# A nanobody against a bacterial pleckstrin homology domain

The surface this nanobody covers centres on a helix bearing two glutamates and a lysine, bordered by hydrophobic side chains from nearby strands and loops. It belongs to a pleckstrin homology domain-containing protein from Buchananella hordeovulneris. Nothing here is measured in a laboratory: every structure is modelled, and every effect is judged from the predicted interface.

Target sequence: MSWFAVNKLEMVDICDISAEFSPVLMENERVVLGFKGIRDAVVFTDRRVLFMNRQGLTGKKTAYTTIPYTRIQAFELETAGTLDIDSEVKMWVAGLGAARLCFTPGTFIYGIGELLNEKCLNY

Starting nanobody: QVQLQESGGGLVQSGGSLRLSCAASRNKLISYRFGWYRQAPGNQRELVASITLGLDTKYVDSVKGRFTISRDIAENTVYLQMNSLNPEDTAVYYCKGSFYIGRSARDYWGKGTQVTVSS

Predicted starting complex, target first:
């Protein structure tokens, strides 16, 4: 089952979204893809998948969740056939289960797939 | 359709430097791989350097340590910093970008930019 899920992710300008993650980004870490939902955001960096969730009724609490690419045991790309209405990316992390990303239509899901291939299939 | 536009070529003395740029015409289409290729007269086009979306780079041995490929993902632009140039680097340099257009993977080539290194 999913231990973590974010929905309605839409690709956004990486310059804009990088500022929201600046408290937790490393000095030389580069954001390469950014996505934003209603209360959530996800960035793919050259090091990790990094989630930001605004929590609580006021949204003042923020959680930052890191999944290093080296800790992803399996990943899945799921498309909505010919209409491409919904797309999902799942990433399984040992001992935690699946992290699920659900994207708005037209999202660059195959680019995410290429990035995960590159980062997770390193030998 | 994506159009790639190279710039930054020219004439330079041996030992000099040039910086090539290649911009993709559609900013919202993110290339999953850019490459710089070069072709000298009478030769086959050869890969010089490539960079992925994850920022992994590869270089042909003859340019390692002298050339640096980089990209600006937000501007959908790729660069080639060429240092310590020698006459053997003289060629037309081409940008290649690989993109997903809908469900299809497509490769596009720029028109090329001439680099001439005088002795």

Numbering runs sequentially along each chain, without an antibody scheme. At the start, the binder's CDR2 loop lies against the target's Glu118 and Lys119 and reaches Arg30, Val32 and Leu33. CDR1 touches target Met11, Phe108 and Glu114, while CDR3 meets Tyr110 and Glu114. Each candidate is made from the running best and compared with it.

## The helix around Glu114 and Glu118

How does predicted binding shift, if at all, with I30G + T52F? It shifts sharply downward. Binder Ile30 packs against target Met11 and Phe108, and Thr52 hydrogen bonds to Glu118. Glycine removes the first side chain, while phenylalanine replaces a hydroxyl with a bulky ring. Either could explain why no reliable complex is modelled.

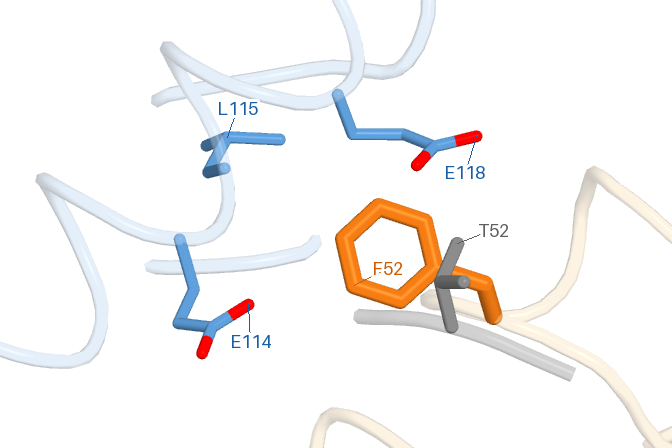
T52F beside target Glu114, Leu115 and Glu118, with the old side chain gray, the new one orange and target residues blue. Throughout, dashed lines are the polar contacts of just the one model drawn; the text follows the consensus of the predictions, so the two can differ.

What change in predicted affinity results from G54Y + D56R? It falls steeply. The backbone of binder Gly54 hydrogen bonds to target Glu118 and Lys119, and that of Asp56 to Glu118. Arginine might seem a good partner for the glutamate, but two large side chains may crowd this close approach. The candidate finds no convincing pose.

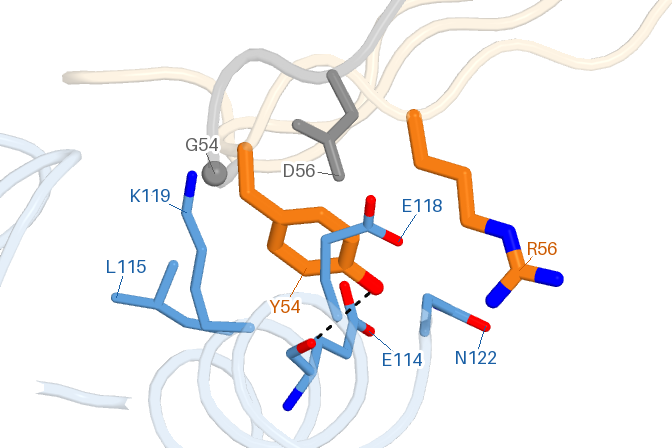
G54Y + D56R near target Leu115, Glu118 and Lys119.

Does T52R + Y100F damage predicted binding? It doesn't; binding improves, and this candidate becomes the running best. Binder Arg52 still rests on target Glu118, though threonine's hydrogen bond is gone. In CDR3, Phe100 keeps the packing against Tyr110 and Glu114 without tyrosine's hydrogen bond to the latter. Binder Leu55 gains a backbone hydrogen bond to Glu118. A positive charge near two glutamates plausibly helps, but neither mutation is tested alone.

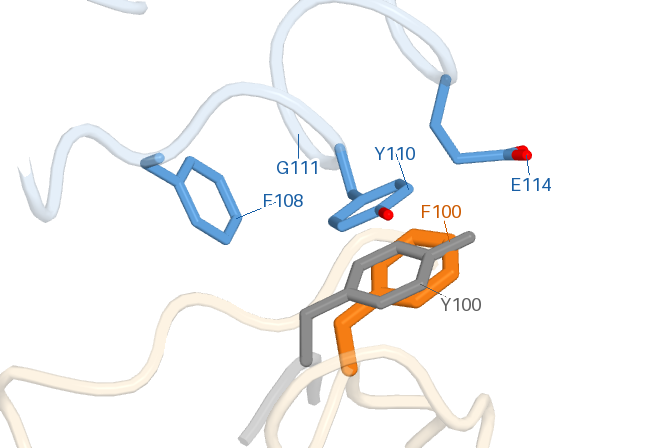
Y100F among target Phe108, Tyr110 and Glu114.

## CDR2 between Arg30 and Lys119

Which way does predicted binding move with L55Q + D56Q + F100V? It moves far downward, leaving no dependable pose. In the running best, binder Leu55 lies against target Arg30, Asp56 forms a salt bridge with Lys119, and Phe100 covers Tyr110 and Glu114. The candidate makes a hydrophobic contact polar, removes a charge and shrinks a ring all at once, so the cause is unresolved.

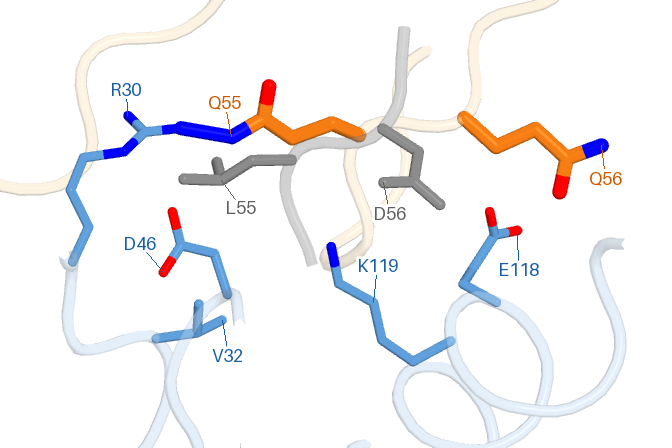
L55Q + D56Q near target Arg30, Val32, Glu118 and Lys119.

What happens to predicted affinity with Y32E + L53Y + D56S? It drops heavily, and the model cannot place the binder with confidence. Binder Tyr32 packs against target Glu114, so a glutamate there would bring like charges together. Tyrosine may also be too large where Leu53 meets target Leu33, and serine cannot keep Asp56's salt bridge to Lys119.

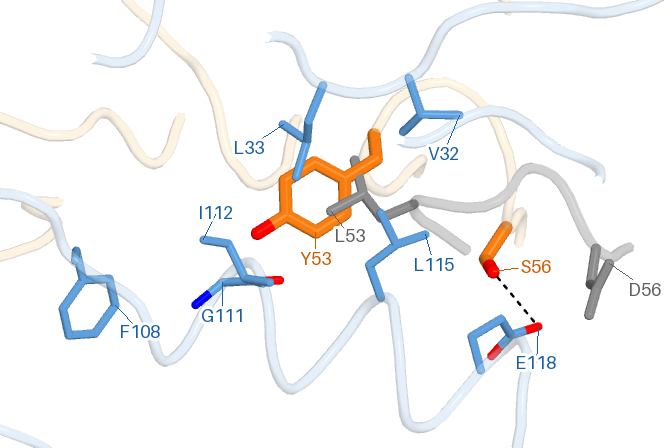
L53Y + D56S near target Val32, Leu33, Leu115 and Glu118.

Is predicted binding harmed by R52I + D56N? It is; binding suffers badly, and no trustworthy pose remains. Isoleucine puts a branched, uncharged side chain where binder Arg52 lies along target Glu118. Asparagine keeps the shape of Asp56 but drops its charge, which both attracts Lys119 and opposes Glu118. This pair alone cannot show which loss matters.

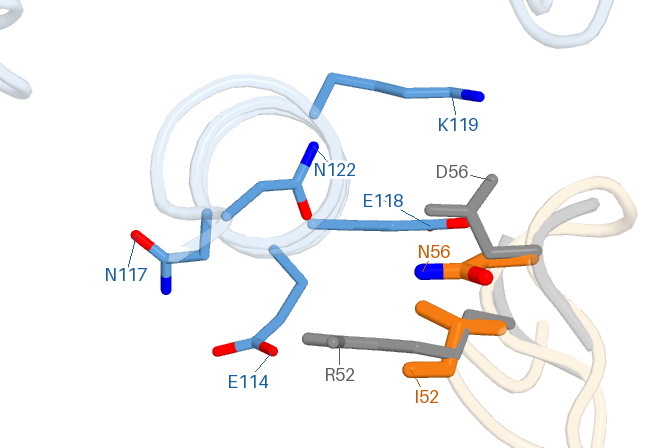
R52I + D56N laid onto the earlier design's pose, near target Glu114, Glu118 and Lys119.

How does predicted binding shift with L55F + D56N + F100Y? It shifts upward, and all three mutations enter the running best. Binder Phe55 reaches target Val32 as well as Arg30. Asn56 keeps the backbone bond to Glu118, sheds the like-charge conflict and hydrogen bonds to Lys119 in place of the salt bridge. Tyr100 regains its hydrogen bond to Glu114.

The gain comes even though binder Leu53, Ile73 and Arg103 lose contacts with target Leu33, Val32 and Asp84, respectively. Since D56N is accommodated here, R52I looks the likelier problem in the previous candidate.

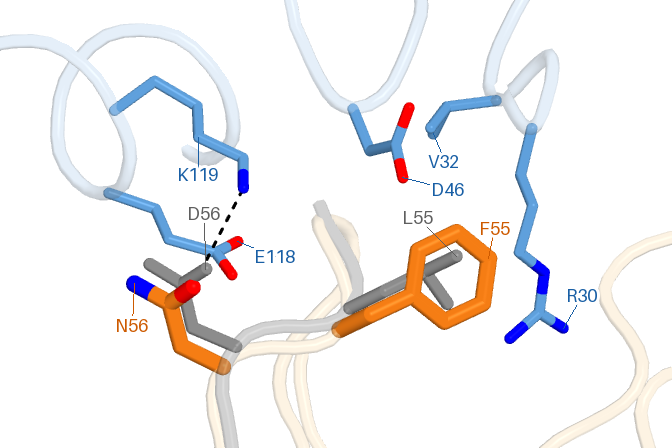
L55F + D56N near target Arg30, Val32, Glu118 and Lys119.

What does R52S + F55G + N56D do to predicted affinity? It lowers it greatly, with no credible complex. Serine shortens the binder's reach along target Glu118, and glycine removes the ring lying on Arg30 and Val32. Aspartate reintroduces a negative charge beside Glu118, but earlier designs dock with it, so the two truncations are the stronger suspects.

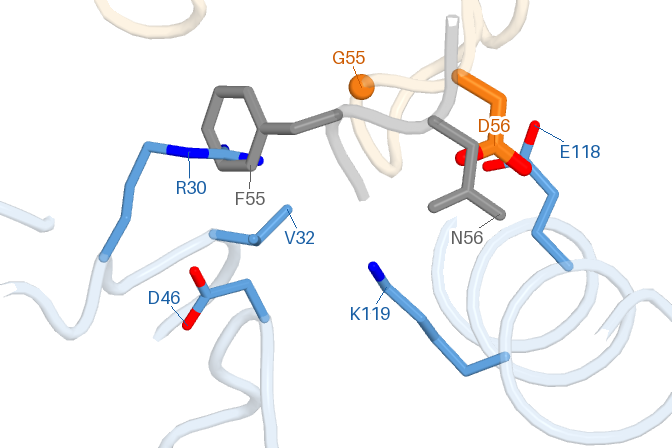
F55G + N56D near target Arg30, Val32, Glu118 and Lys119.

## The three loops along the helix

Does G54S + G102L weaken predicted binding? It does, severely, and the pose becomes uncertain. Binder Gly54 holds its backbone against target Glu118 and Lys119, whereas Gly102 only grazes Tyr110. Both substitutions tried at position 54 accompany large losses, suggesting a need for glycine's small size or flexibility, although neither is tested alone.

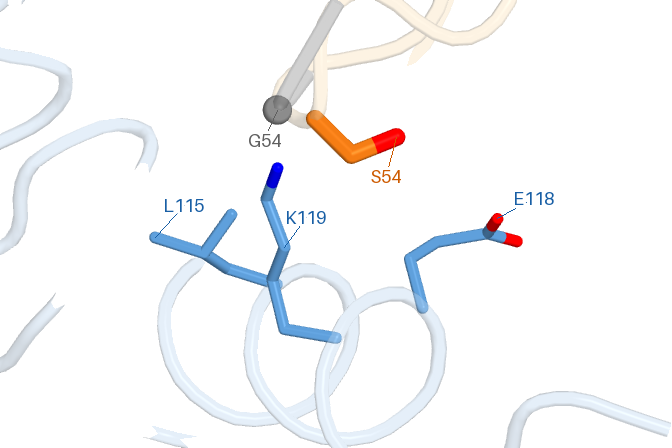
G54S beside target Leu115, Glu118 and Lys119.

Where does predicted binding go with Y32A + Y100H? It goes far down, without a well-defined pose. Both binder tyrosines press on target Glu114, and Tyr100 also hydrogen bonds to it and touches Tyr110. Alanine removes one ring and histidine makes the other smaller and more polar, probably leaving this end of the helix poorly covered.

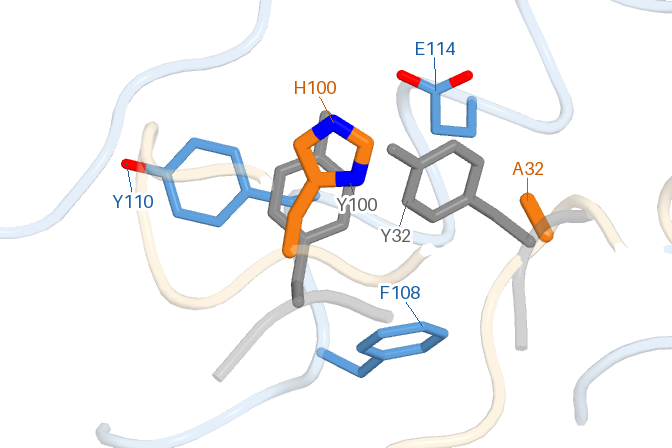
Y32A + Y100H laid onto the earlier design's pose, near target Phe108, Tyr110 and Glu114.

How does predicted affinity respond to R52N + R103I? It falls a long way, although a pose is still modelled. Binder Asn52 keeps contact with target Glu118. Ile103 stays on Tyr110 but loses arginine's hydrogen bond to the Ala80 backbone, while binder Tyr100 gains contact with Phe108. These modest differences hardly explain so large a drop; losing positive charge near the glutamates may contribute.

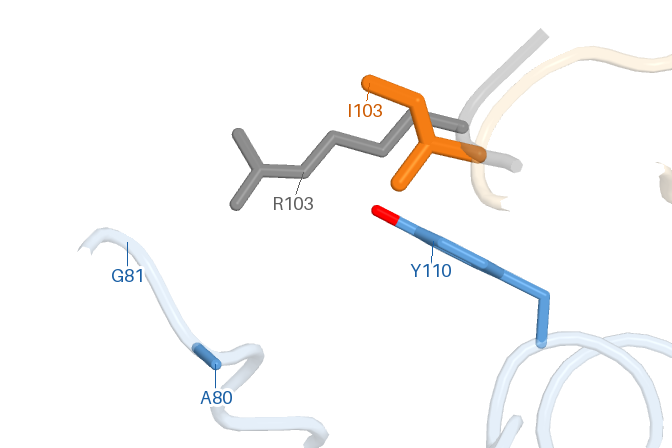
R103I near target Ala80, Gly81 and Tyr110.

Does R52V + F55D hurt predicted binding? It does; binding suffers greatly, and no reliable placement emerges. Valine removes the binder's positive charge beside target Glu118. Aspartate could in principle pair with Arg30, but it gives up Phe55's hydrophobic contact with Val32 and adds negative charge near Glu118.

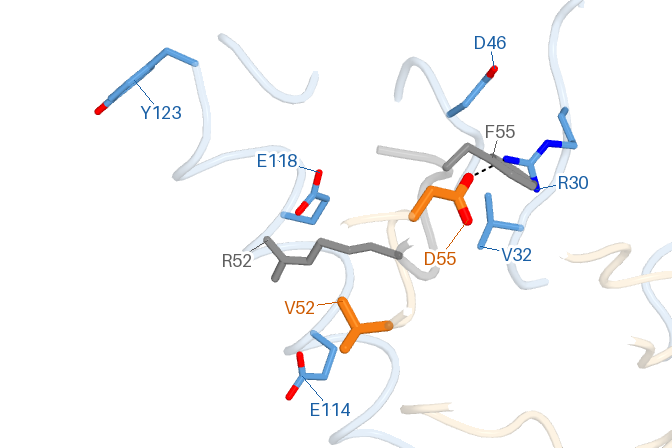
R52V + F55D near target Arg30, Val32, Glu114 and Glu118.

How is predicted binding shifted by I30T + R52Y + L53F? It shifts strongly downward, with no convincing pose. Threonine offers less hydrophobic surface to target Met11 and Phe108 than binder Ile30 does. Rings replace Arg52 on Glu118 and Leu53, which now sits on Val32, and may crowd the stretch of CDR2 whose backbone bonds to the helix.

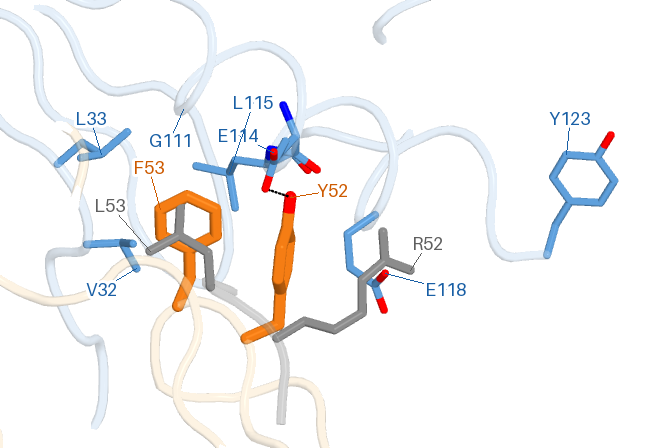
R52Y + L53F near target Val32, Leu33, Glu114 and Glu118.

What change in predicted affinity follows Y32H + L53P + Y100H? It falls sharply, and the model settles on no dependable complex. The histidines shrink both binder rings on target Glu114. Proline restricts the backbone and lacks an amide hydrogen, which could disturb a loop in which Leu53 bonds to Glu118 through its main chain.

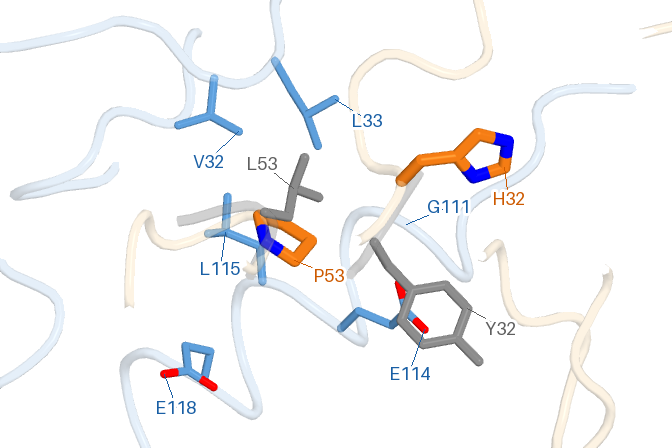
Y32H + L53P near target Val32, Leu33, Glu114 and Glu118.

Does S31A + I101V + R103D damage predicted binding? It doesn't; binding improves, and the candidate becomes the running best. Binder positions 31 and 101 make no steady target contact before or after. Asp103 stays against target Tyr110 but loses the hydrogen bond to Ala80. These contacts do not explain the gain. They do show that arginine is dispensable at 103, which points toward R52N in the earlier R52N + R103I loss.

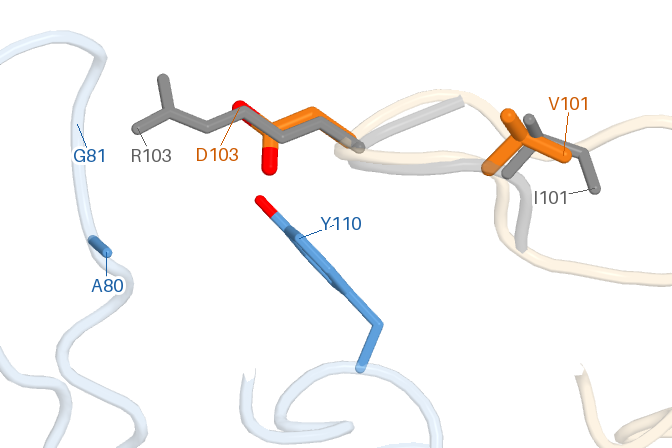
I101V + R103D near target Ala80, Gly81 and Tyr110.

## The whole interface

The best design overall carries S31A + T52R + L55F + D56N + I101V + R103D. Its modelled interface is confident, and it is predicted to bind far better than the start.

Its sequence is: QVQLQESGGGLVQSGGSLRLSCAASRNKLIAYRFGWYRQAPGNQRELVASIRLGFNTKYVDSVKGRFTISRDIAENTVYLQMNSLNPEDTAVYYCKGSFYVGDSARDYWGKGTQVTVSS

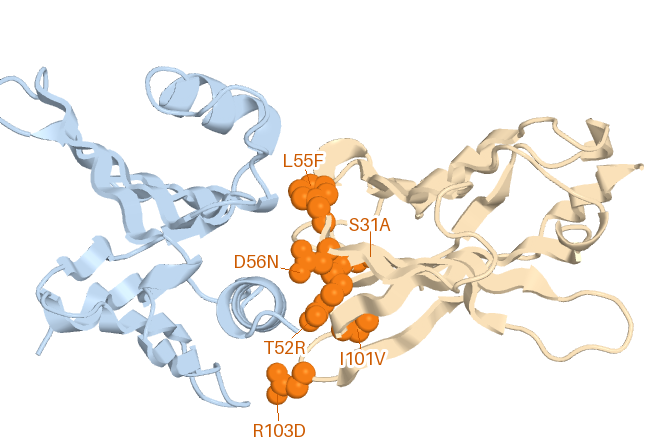
The final complex, with the target pale blue, the binder pale orange and side chains that differ from the start as orange spheres.

Because mutations always come in groups, preferences at single positions are inferences. The predictions favor a CDR2 whose backbone, from 53 to 56, hydrogen bonds to target Glu118, with glycine at 54 also bonding to Lys119. They favor arginine at binder 52, which in the best design lies on Glu118 and forms a salt bridge with Glu114, and neutral asparagine at 56.

Around this polar centre they favor hydrophobic binder side chains: Ile30 on target Met11 and Phe108, Leu53 on Val32 and Gly111, and Phe55 on Arg30 and Val32. Binder Tyr32 and a six-membered ring at 100, tyrosine or phenylalanine, cover Glu114, with the latter also reaching Tyr110. In the framework, never varied here, binder Arg71 hydrogen bonds to target Arg30, while Ile73 and Ala74 rest on Ile14.

The predictions argue against replacing Arg52, adding a side chain at 54, putting rings or proline at 53, shrinking the side chains at 30, 32 and 100, or making 55 small or polar.